Interviewer: A lone tyrosine stands at one end of the site on our target, UPF0237 protein HF992_06825.

The target sequence is MKAIVTVVGKDNTGIVAGVAAKLAGLGFNIDDISQTVLDGYFTMMAVVSGDETVDFTKIRQDLETFGQELNVKINIQSAAIFDAMHNV

The starting minibinder, 90 residues long, is SNISKEELKEFVNKLFEIIEKVLSGEESFESLEELRQEILALGMTQDDHKVFEDLAKEELKKNGGYSEEFIIQLALFVVHLKMSVKLREQ

Folding the sequences together gives this model.
Amino acid sequence: MKAIVTVVGKDNTGIVAGVAAKLAGLGFNIDDISQTVLDGYFTMMAVVSGDETVDFTKIRQDLETFGQELNVKINIQSAAIFDAMHNV
Amino acid sequence: SNISKEELKEFVNKLFEIIEKVLSGEESFESLEELRQEILALGMTQDDHKVFEDLAKEELKKNGGYSEEFIIQLALFVVHLKMSVKLREQ
Repeated sequence: MKAIVTVVGKDNTGIVAGVAAKLAGLGFNIDDISQTVLDGYFTMMAVVSGDETVDFTKIRQDLETFGQELNVKINIQSAAIFDAMHNV
Repeated sequence: SNISKEELKEFVNKLFEIIEKVLSGEESFESLEELRQEILALGMTQDDHKVFEDLAKEELKKNGGYSEEFIIQLALFVVHLKMSVKLREQ
């Protein structure tokens, strides 16, 4: 299973490390990562892979709660949905 | 490189205009997605994206006073395009 994780918020120390550790703890492998910082705002997208049986609703809620601890917004969506929005 | 710096600058200018219109309610977020797909159709490389991002940063510095919402939308577009380029090159 592949998914896209999106992180956005005010740039601060440890966002990438914290999100990566959380994703690993949830059983995801990070296959690719892209990030940028513009005028103090951090954004990141990560391609992650994991077990085909993951409950996206539960994982999304967990990541949302974790994001609040880091003062960022974290979203996860399946790669199929991302590809539909991404490809014409 | 598949896209000239002049073309990339034109895309940066268009991006800034569309974000302004989306935030004012004159355009929908679909216009940003259409722009992203237009750029990708030209075969943007990671090197082209690097130039695009640098031009966007330069444009942001020239004209201060952009809202937080504008900067977040700009950063989201830049990173989304970056990931799209990487995924298509693989």

What surrounds that tyrosine?

Designer: Target Tyr41 belongs to a set of strands, with helical residues such as Phe82, Met85 and His86 nearby. The binder's fourth helix lies across the strands, flanked by its second and third. Every structure and outcome we discuss is a model's prediction, not a measurement.

Interviewer: Substitutions are always in the binder, and each variant is compared with the parent sequence, the best so far. What about Arg36 to Asn with Glu53 to Pro?

Designer: Arg36 grazes target Met85 and His86, and Glu53 hydrogen-bonds to target Thr36. Computed binding goes down. Neither replacement holds a steady contact, and proline may also disturb the third helix.

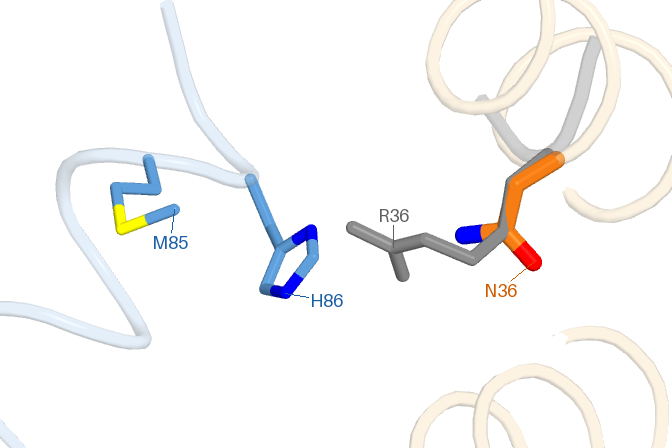
Arg36 to Asn near target Met85 and His86, with the old side chain gray, the new one orange and target residues blue. These views use one predicted model apiece and draw its polar contacts as dashes; the discussion ignores those that don't recur across predictions.

Interviewer: And Gln37 to Val with Ala75 to Gln?

Designer: Gln37 rests on target Val88; Ala75 sits against target Leu38 and Thr43, with a backbone hydrogen bond to the latter. The variant comes out far behind in the prediction. Val37 only brushes target Met85. Gln75 reaches the target's Tyr41 backbone but loses the Thr43 bond, suggesting crowding.

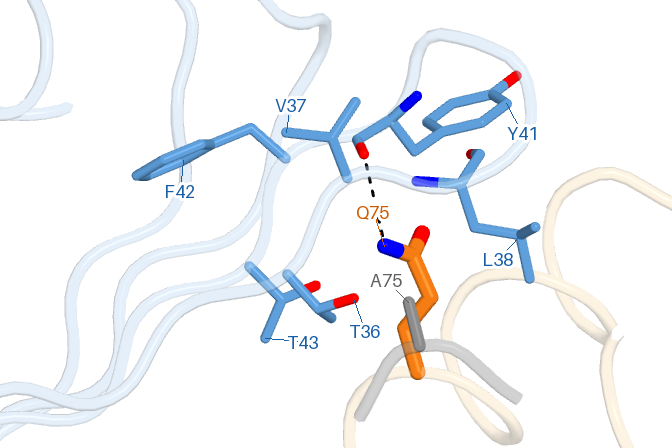
Ala75 to Gln among target Thr36, Leu38, Tyr41 and Thr43.

Interviewer: How about Ala75 to Gly with His80 to Ala?

Designer: Ala75 has those same contacts, and fourth-helix His80 lies against target Met45 and Phe82. Computed binding goes up, so both join the parent sequence. Gly75 keeps the Thr43 bond, and Ala80 still touches Met45. Smaller residues may let the helix settle better, though neither earns the credit alone.

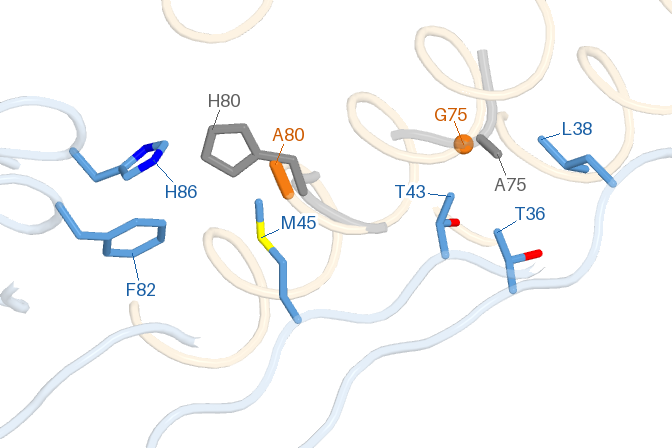
Ala75 to Gly and His80 to Ala with target Leu38, Thr43, Met45 and Phe82.

Interviewer: What follows from Gln37 to Met and Ile71 to Arg?

Designer: Gln37 now hydrogen-bonds to the backbone of target Met85, while Ile71 covers target Leu38, Asp39 and Tyr41. The pair is predicted to destabilize the complex severely. Met37 loses that bond. Arg71 forms a salt bridge with Asp39 but leaves Leu38, and an exposed charge pair may be worth little.

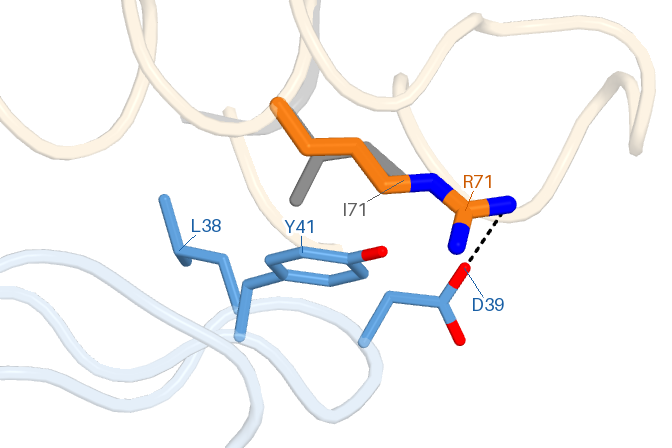
Ile71 to Arg beside target Leu38, Asp39 and Tyr41.

Interviewer: Take Lys82 to Glu with Met83 to Ile.

Designer: In the fourth helix, Lys82 touches target Ser34, and Met83 spans target Asp32, Ile33, Met45 and Val47. This variant comes out ahead in the prediction and becomes the parent sequence. Glu82 hydrogen-bonds to Ser34, while Ile83 adds Ser34 to methionine's contacts. Either the new bond or a snugger hydrophobic fit could be responsible.

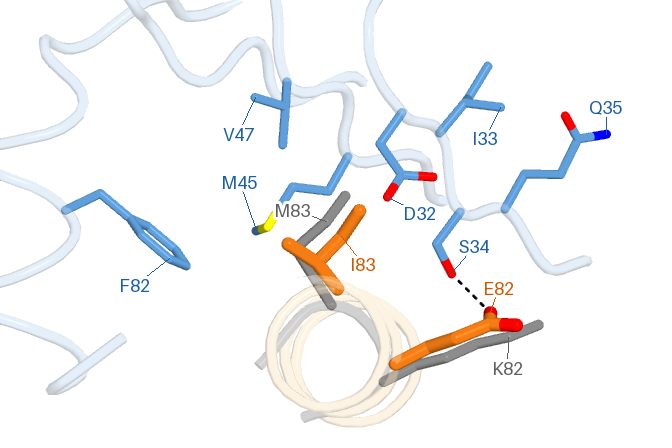
Met83 to Ile and Lys82 to Glu against target Asp32, Ile33, Ser34, Met45 and Val47.

Interviewer: And Leu76 to Asn with Ile83 to Lys?

Designer: Leu76 leans on target Val8, and Ile83 occupies the patch just described. Computed binding goes down sharply. Asn76 hardly reaches Val8, and binder Gly75 loses its bond. Lys83 pairs with target Asp32, but placing a charge beside Met45 and Val47 is probably costly.

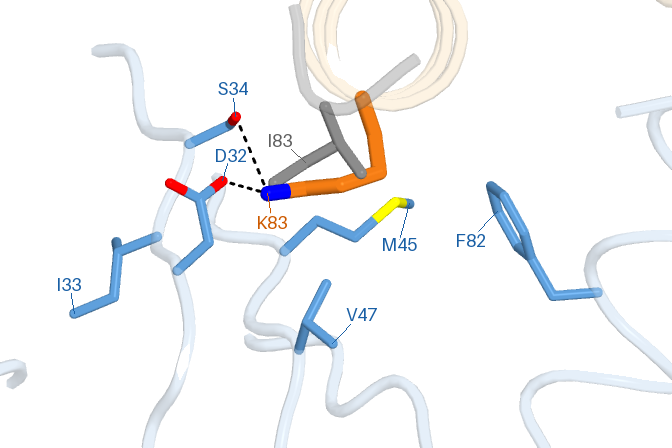
Ile83 to Lys near target Asp32, Ser34, Met45 and Val47.

Interviewer: What about Glu53 to Asp and Glu68 to Trp?

Designer: Glu53 bonds to target Thr36, and Glu68, early in the fourth helix, lies against target Tyr41. The variant falls far behind in the prediction, with no reliable binding arrangement. Aspartate may be too short or tryptophan too bulky, but there are no dependable contacts to check.

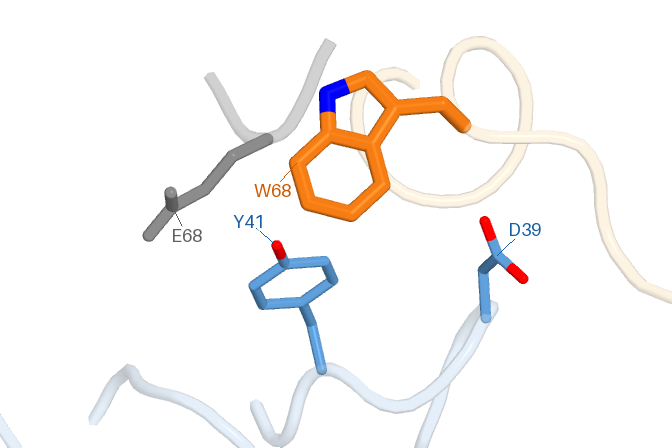
Glu68 to Trp, overlaid on the parent's pose, near target Asp39 and Tyr41.

Interviewer: Suppose Ile71 goes to Lys and Val78 to Thr.

Designer: Ile71 covers target Leu38, Asp39 and Tyr41; Val78 skims target Thr36. Together they are predicted to destabilize the complex. Thr78 makes no lasting contact. Lys71, like arginine, pairs with Asp39 and abandons Leu38, hinting that this position prefers a nonpolar side chain.

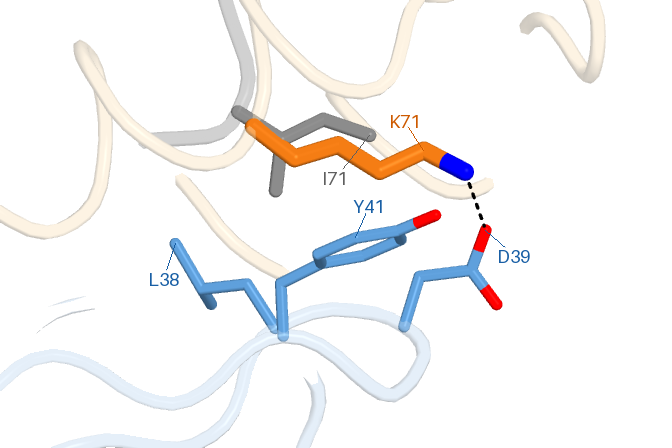
Ile71 to Lys with target Leu38, Asp39 and Tyr41.

Interviewer: And Arg36 to Glu with Gly75 to Val?

Designer: Arg36 rests on target His86, and Gly75 makes its backbone bond to target Thr43. Computed binding goes down steeply, and the model cannot place the binder with confidence. A branched valine plausibly obstructs the helix's close approach, though Glu36 may contribute.

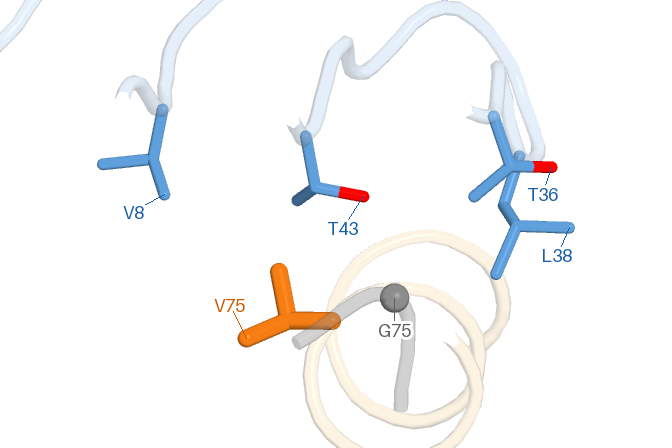
Gly75 to Val, overlaid on the parent's pose, among target Val8, Thr36, Leu38 and Thr43.

Interviewer: How do Ala56 to Ile and Leu74 to Ala fare?

Designer: Third-helix Ala56 has no regular partner, while Leu74 touches target Leu38. Computed binding stays about level, and the parent sequence stands. Both replacements just graze Leu38, so the larger residue may partly compensate for the smaller.

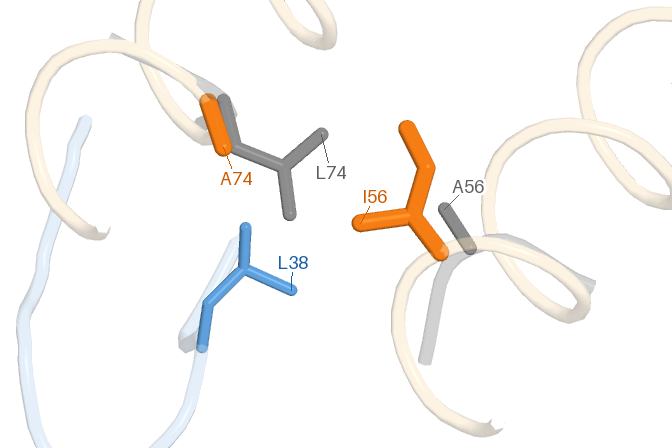
Leu74 to Ala and Ala56 to Ile around target Leu38.

Interviewer: What of Leu60 to Arg with Val79 to Asn?

Designer: Leu60 brushes target Leu38 and Asp39; Val79 lies over target Ser34, Gln35, Thr36 and Met45. The prediction is roughly a tie, so neither is kept. Arg60 makes a salt bridge with Asp39, and Asn79 hydrogen-bonds to target Ser34, Thr36, Thr43 and the Met44 backbone. Those bonds may merely repay the cost of shedding water.

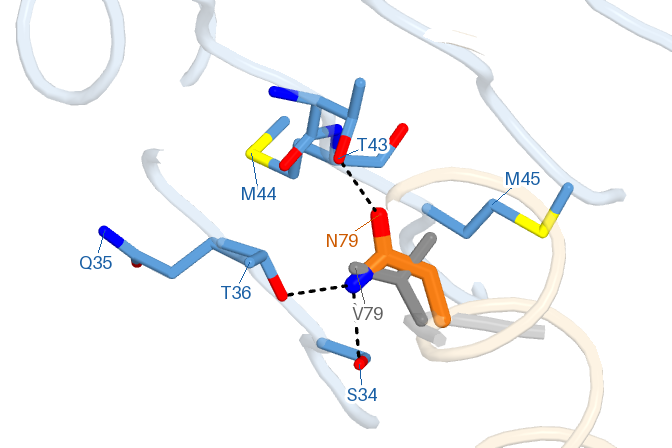
Val79 to Asn over target Ser34, Thr36, Thr43, Met44 and Met45.

Interviewer: And Glu33 to Ser with Ile83 to Phe?

Designer: Second-helix Glu33 touches target Met85 and hydrogen-bonds to His86, while Ile83 fills the patch around target Ile33 and Val47. This one comes out behind in the prediction. Ser33 loses the bond and Met85. Phe83 keeps isoleucine's partners and adds target Ala46, so the loss may lie with serine or with an awkward fit of the ring.

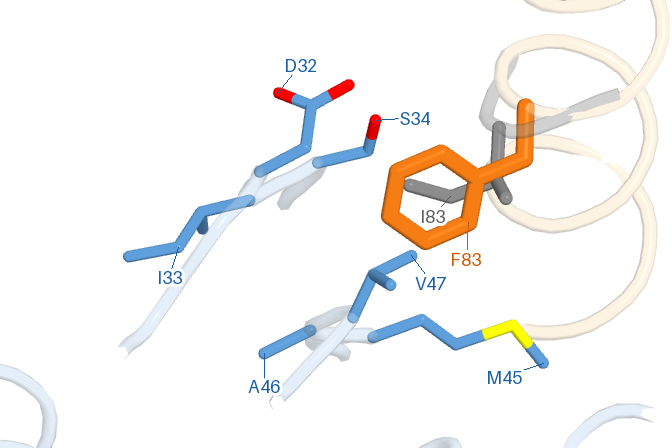
Ile83 to Phe against target Ile33, Met45, Ala46 and Val47.

Interviewer: Consider Leu76 to Met with Val79 to Ile.

Designer: Leu76 meets target Val8, and Val79 covers target Ser34 through Thr36 and Met45. They are predicted to destabilize the complex greatly. Both replacements reach target Thr43, but binder Gly75 loses its bond there. The added bulk may lift the helix off the strands.

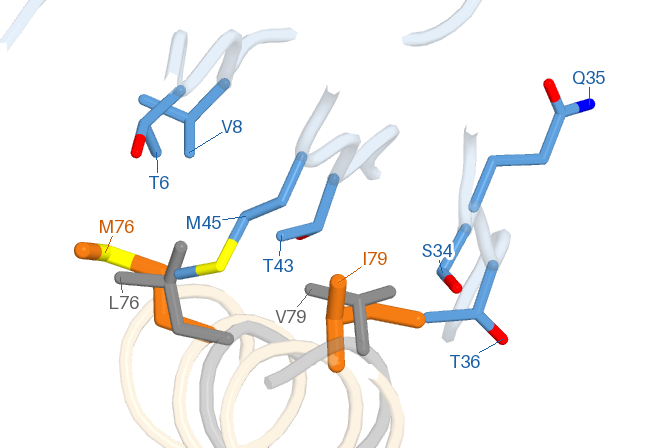
Val79 to Ile and Leu76 to Met with target Val8, Thr36, Thr43 and Met45.

Interviewer: What about Arg36 to Thr and Leu74 to Asn?

Designer: Arg36 contacts target His86, and Leu74 contacts target Leu38. Computed binding goes down a long way, leaving no trustworthy pose. Asparagine is a polar neighbor for Leu38 and a poor helix former, but threonine could also be at fault.

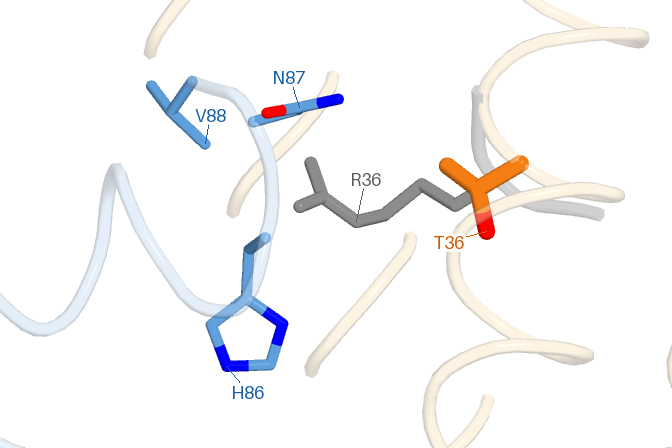
Arg36 to Thr, overlaid on the parent's pose, near target His86, Asn87 and Val88.

Interviewer: And Gly75 to Asn with Gln90 to Pro?

Designer: Gly75 bonds to target Thr43, and Gln90, at the binder's tip, skims target Asp32. The variant lands far behind in the prediction. Pro90 has no stable contact. Asn75 trades the Thr43 bond for one to the target's Tyr41 backbone, as glutamine does, again suggesting too little room.

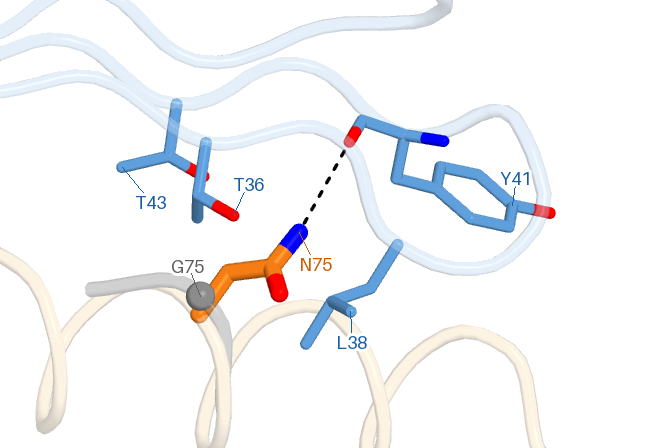
Gly75 to Asn among target Thr36, Leu38, Tyr41 and Thr43.

Interviewer: How about Ile71 to Leu with Leu76 to Met?

Designer: Ile71 touches target Leu38, Asp39 and Tyr41, and Leu76 touches target Val8. Computed binding is essentially unchanged, and the parent sequence stays. Leu71 gives up Leu38, so that contact alone seems not to explain the results with arginine and lysine. Met76 adds target Thr6 and Thr43. Its tolerance here points to Ile79, or the combination, in the earlier drop.

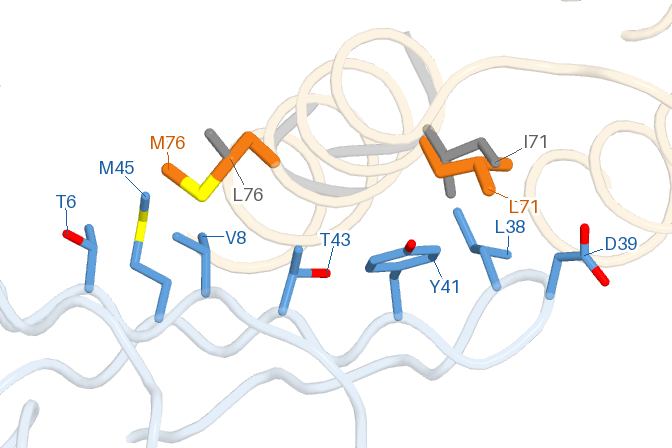
Ile71 to Leu and Leu76 to Met with target Thr6, Val8, Leu38, Tyr41 and Thr43.

Interviewer: And Leu74 to Asn with Gln90 to Leu?

Designer: Leu74 rests on target Leu38, while Gln90 scarcely meets target Asp32. The pair is predicted to destabilize the complex heavily, and no convincing pose emerges. Both variants containing Asn74 behave this way, making it the likelier cause.

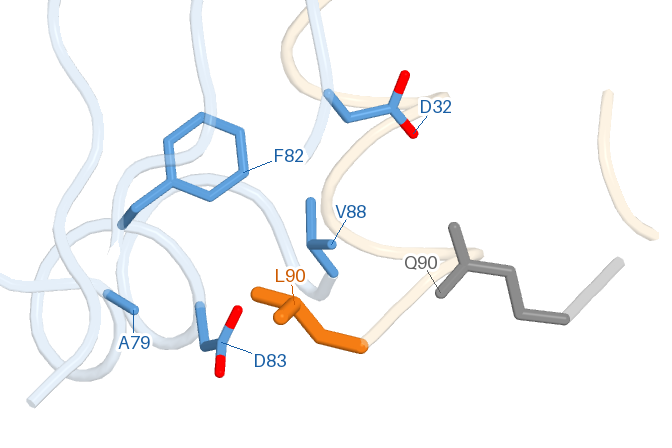
Gln90 to Leu, overlaid on the parent's pose, near target Asp32, Phe82 and Val88.

Interviewer: What happens with Arg36 to Met and Gln37 to Glu?

Designer: Arg36 lies against target His86, and Gln37 hydrogen-bonds to that residue's backbone. Computed binding goes up, and both enter the parent sequence. Met36 now sits on target Phe82 and Met85, and Glu37 also touches Phe82. A flexible hydrophobic chain plausibly suits that greasy surface, although the two effects cannot be separated.

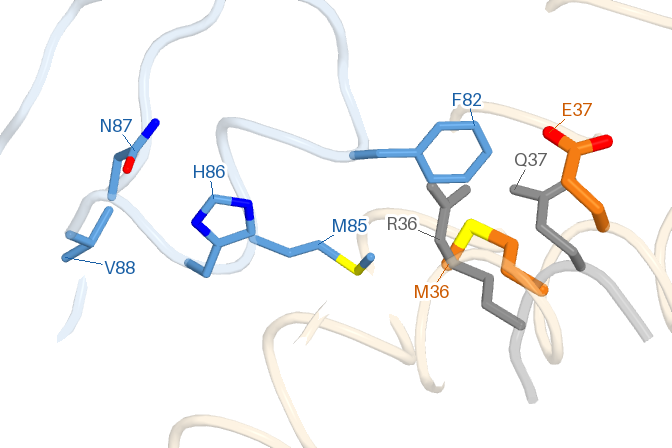
Arg36 to Met and Gln37 to Glu beside target Phe82, Met85 and His86.

Interviewer: And Glu33 to Ala with Glu37 to Phe?

Designer: Both glutamates now lie against target Phe82. The variant comes out behind in the prediction. Neither replacement keeps a steady contact, which suggests that hydrophobicity is no help without suitable reach and shape.

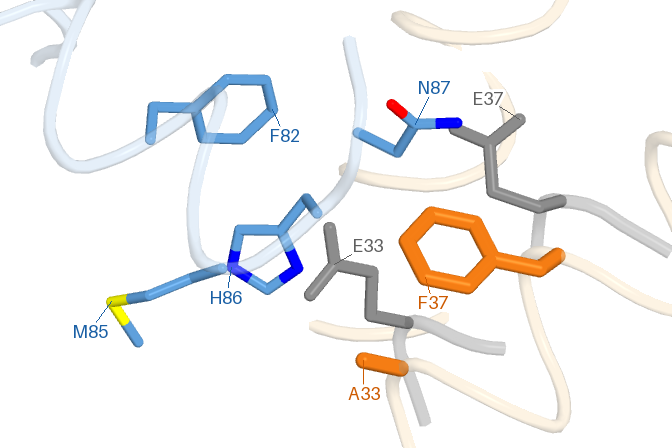
Glu37 to Phe and Glu33 to Ala near target Phe82, Met85 and His86.

Interviewer: Which design is best overall?

Designer: The one carrying Met36, Glu37, Gly75, Ala80, Glu82 and Ile83. It comes out far ahead of the start in the prediction, with a confidently modelled interface.

Its sequence is SNISKEELKEFVNKLFEIIEKVLSGEESFESLEELMEEILALGMTQDDHKVFEDLAKEELKKNGGYSEEFIIQLGLFVVALEISVKLREQ

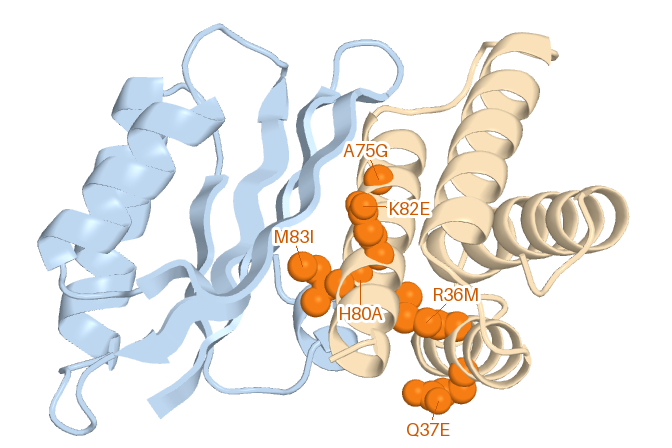
The final complex, with the target pale blue, the binder pale orange and side chains that differ from the start as orange spheres.

Interviewer: So what does this target want?

Designer: The predictions favor a helix lying close along the strands, with binder Gly75 bonded through its backbone to target Thr43 and a small Ala80 against target Met45. Around them, they favor nonpolar binder residues at 71, 72, 74 and 76 to cover target Leu38, Tyr41 and Val8, a compact residue at 79, and Ile83 by target Ile33. Binder Met36, between Glu33 and Glu37 on the contact face, covers target Phe82 and Met85. Polar anchors complete the interface: binder Glu53, Glu82 and Lys86 meet target Thr36, Ser34 and Asp32, respectively.

Although every substitution comes paired with another, the predictions argue against bulk at binder position 75, isoleucine at 79, asparagine at 74, and giving up the hydrophobic residues at 71 or 83 for a salt bridge.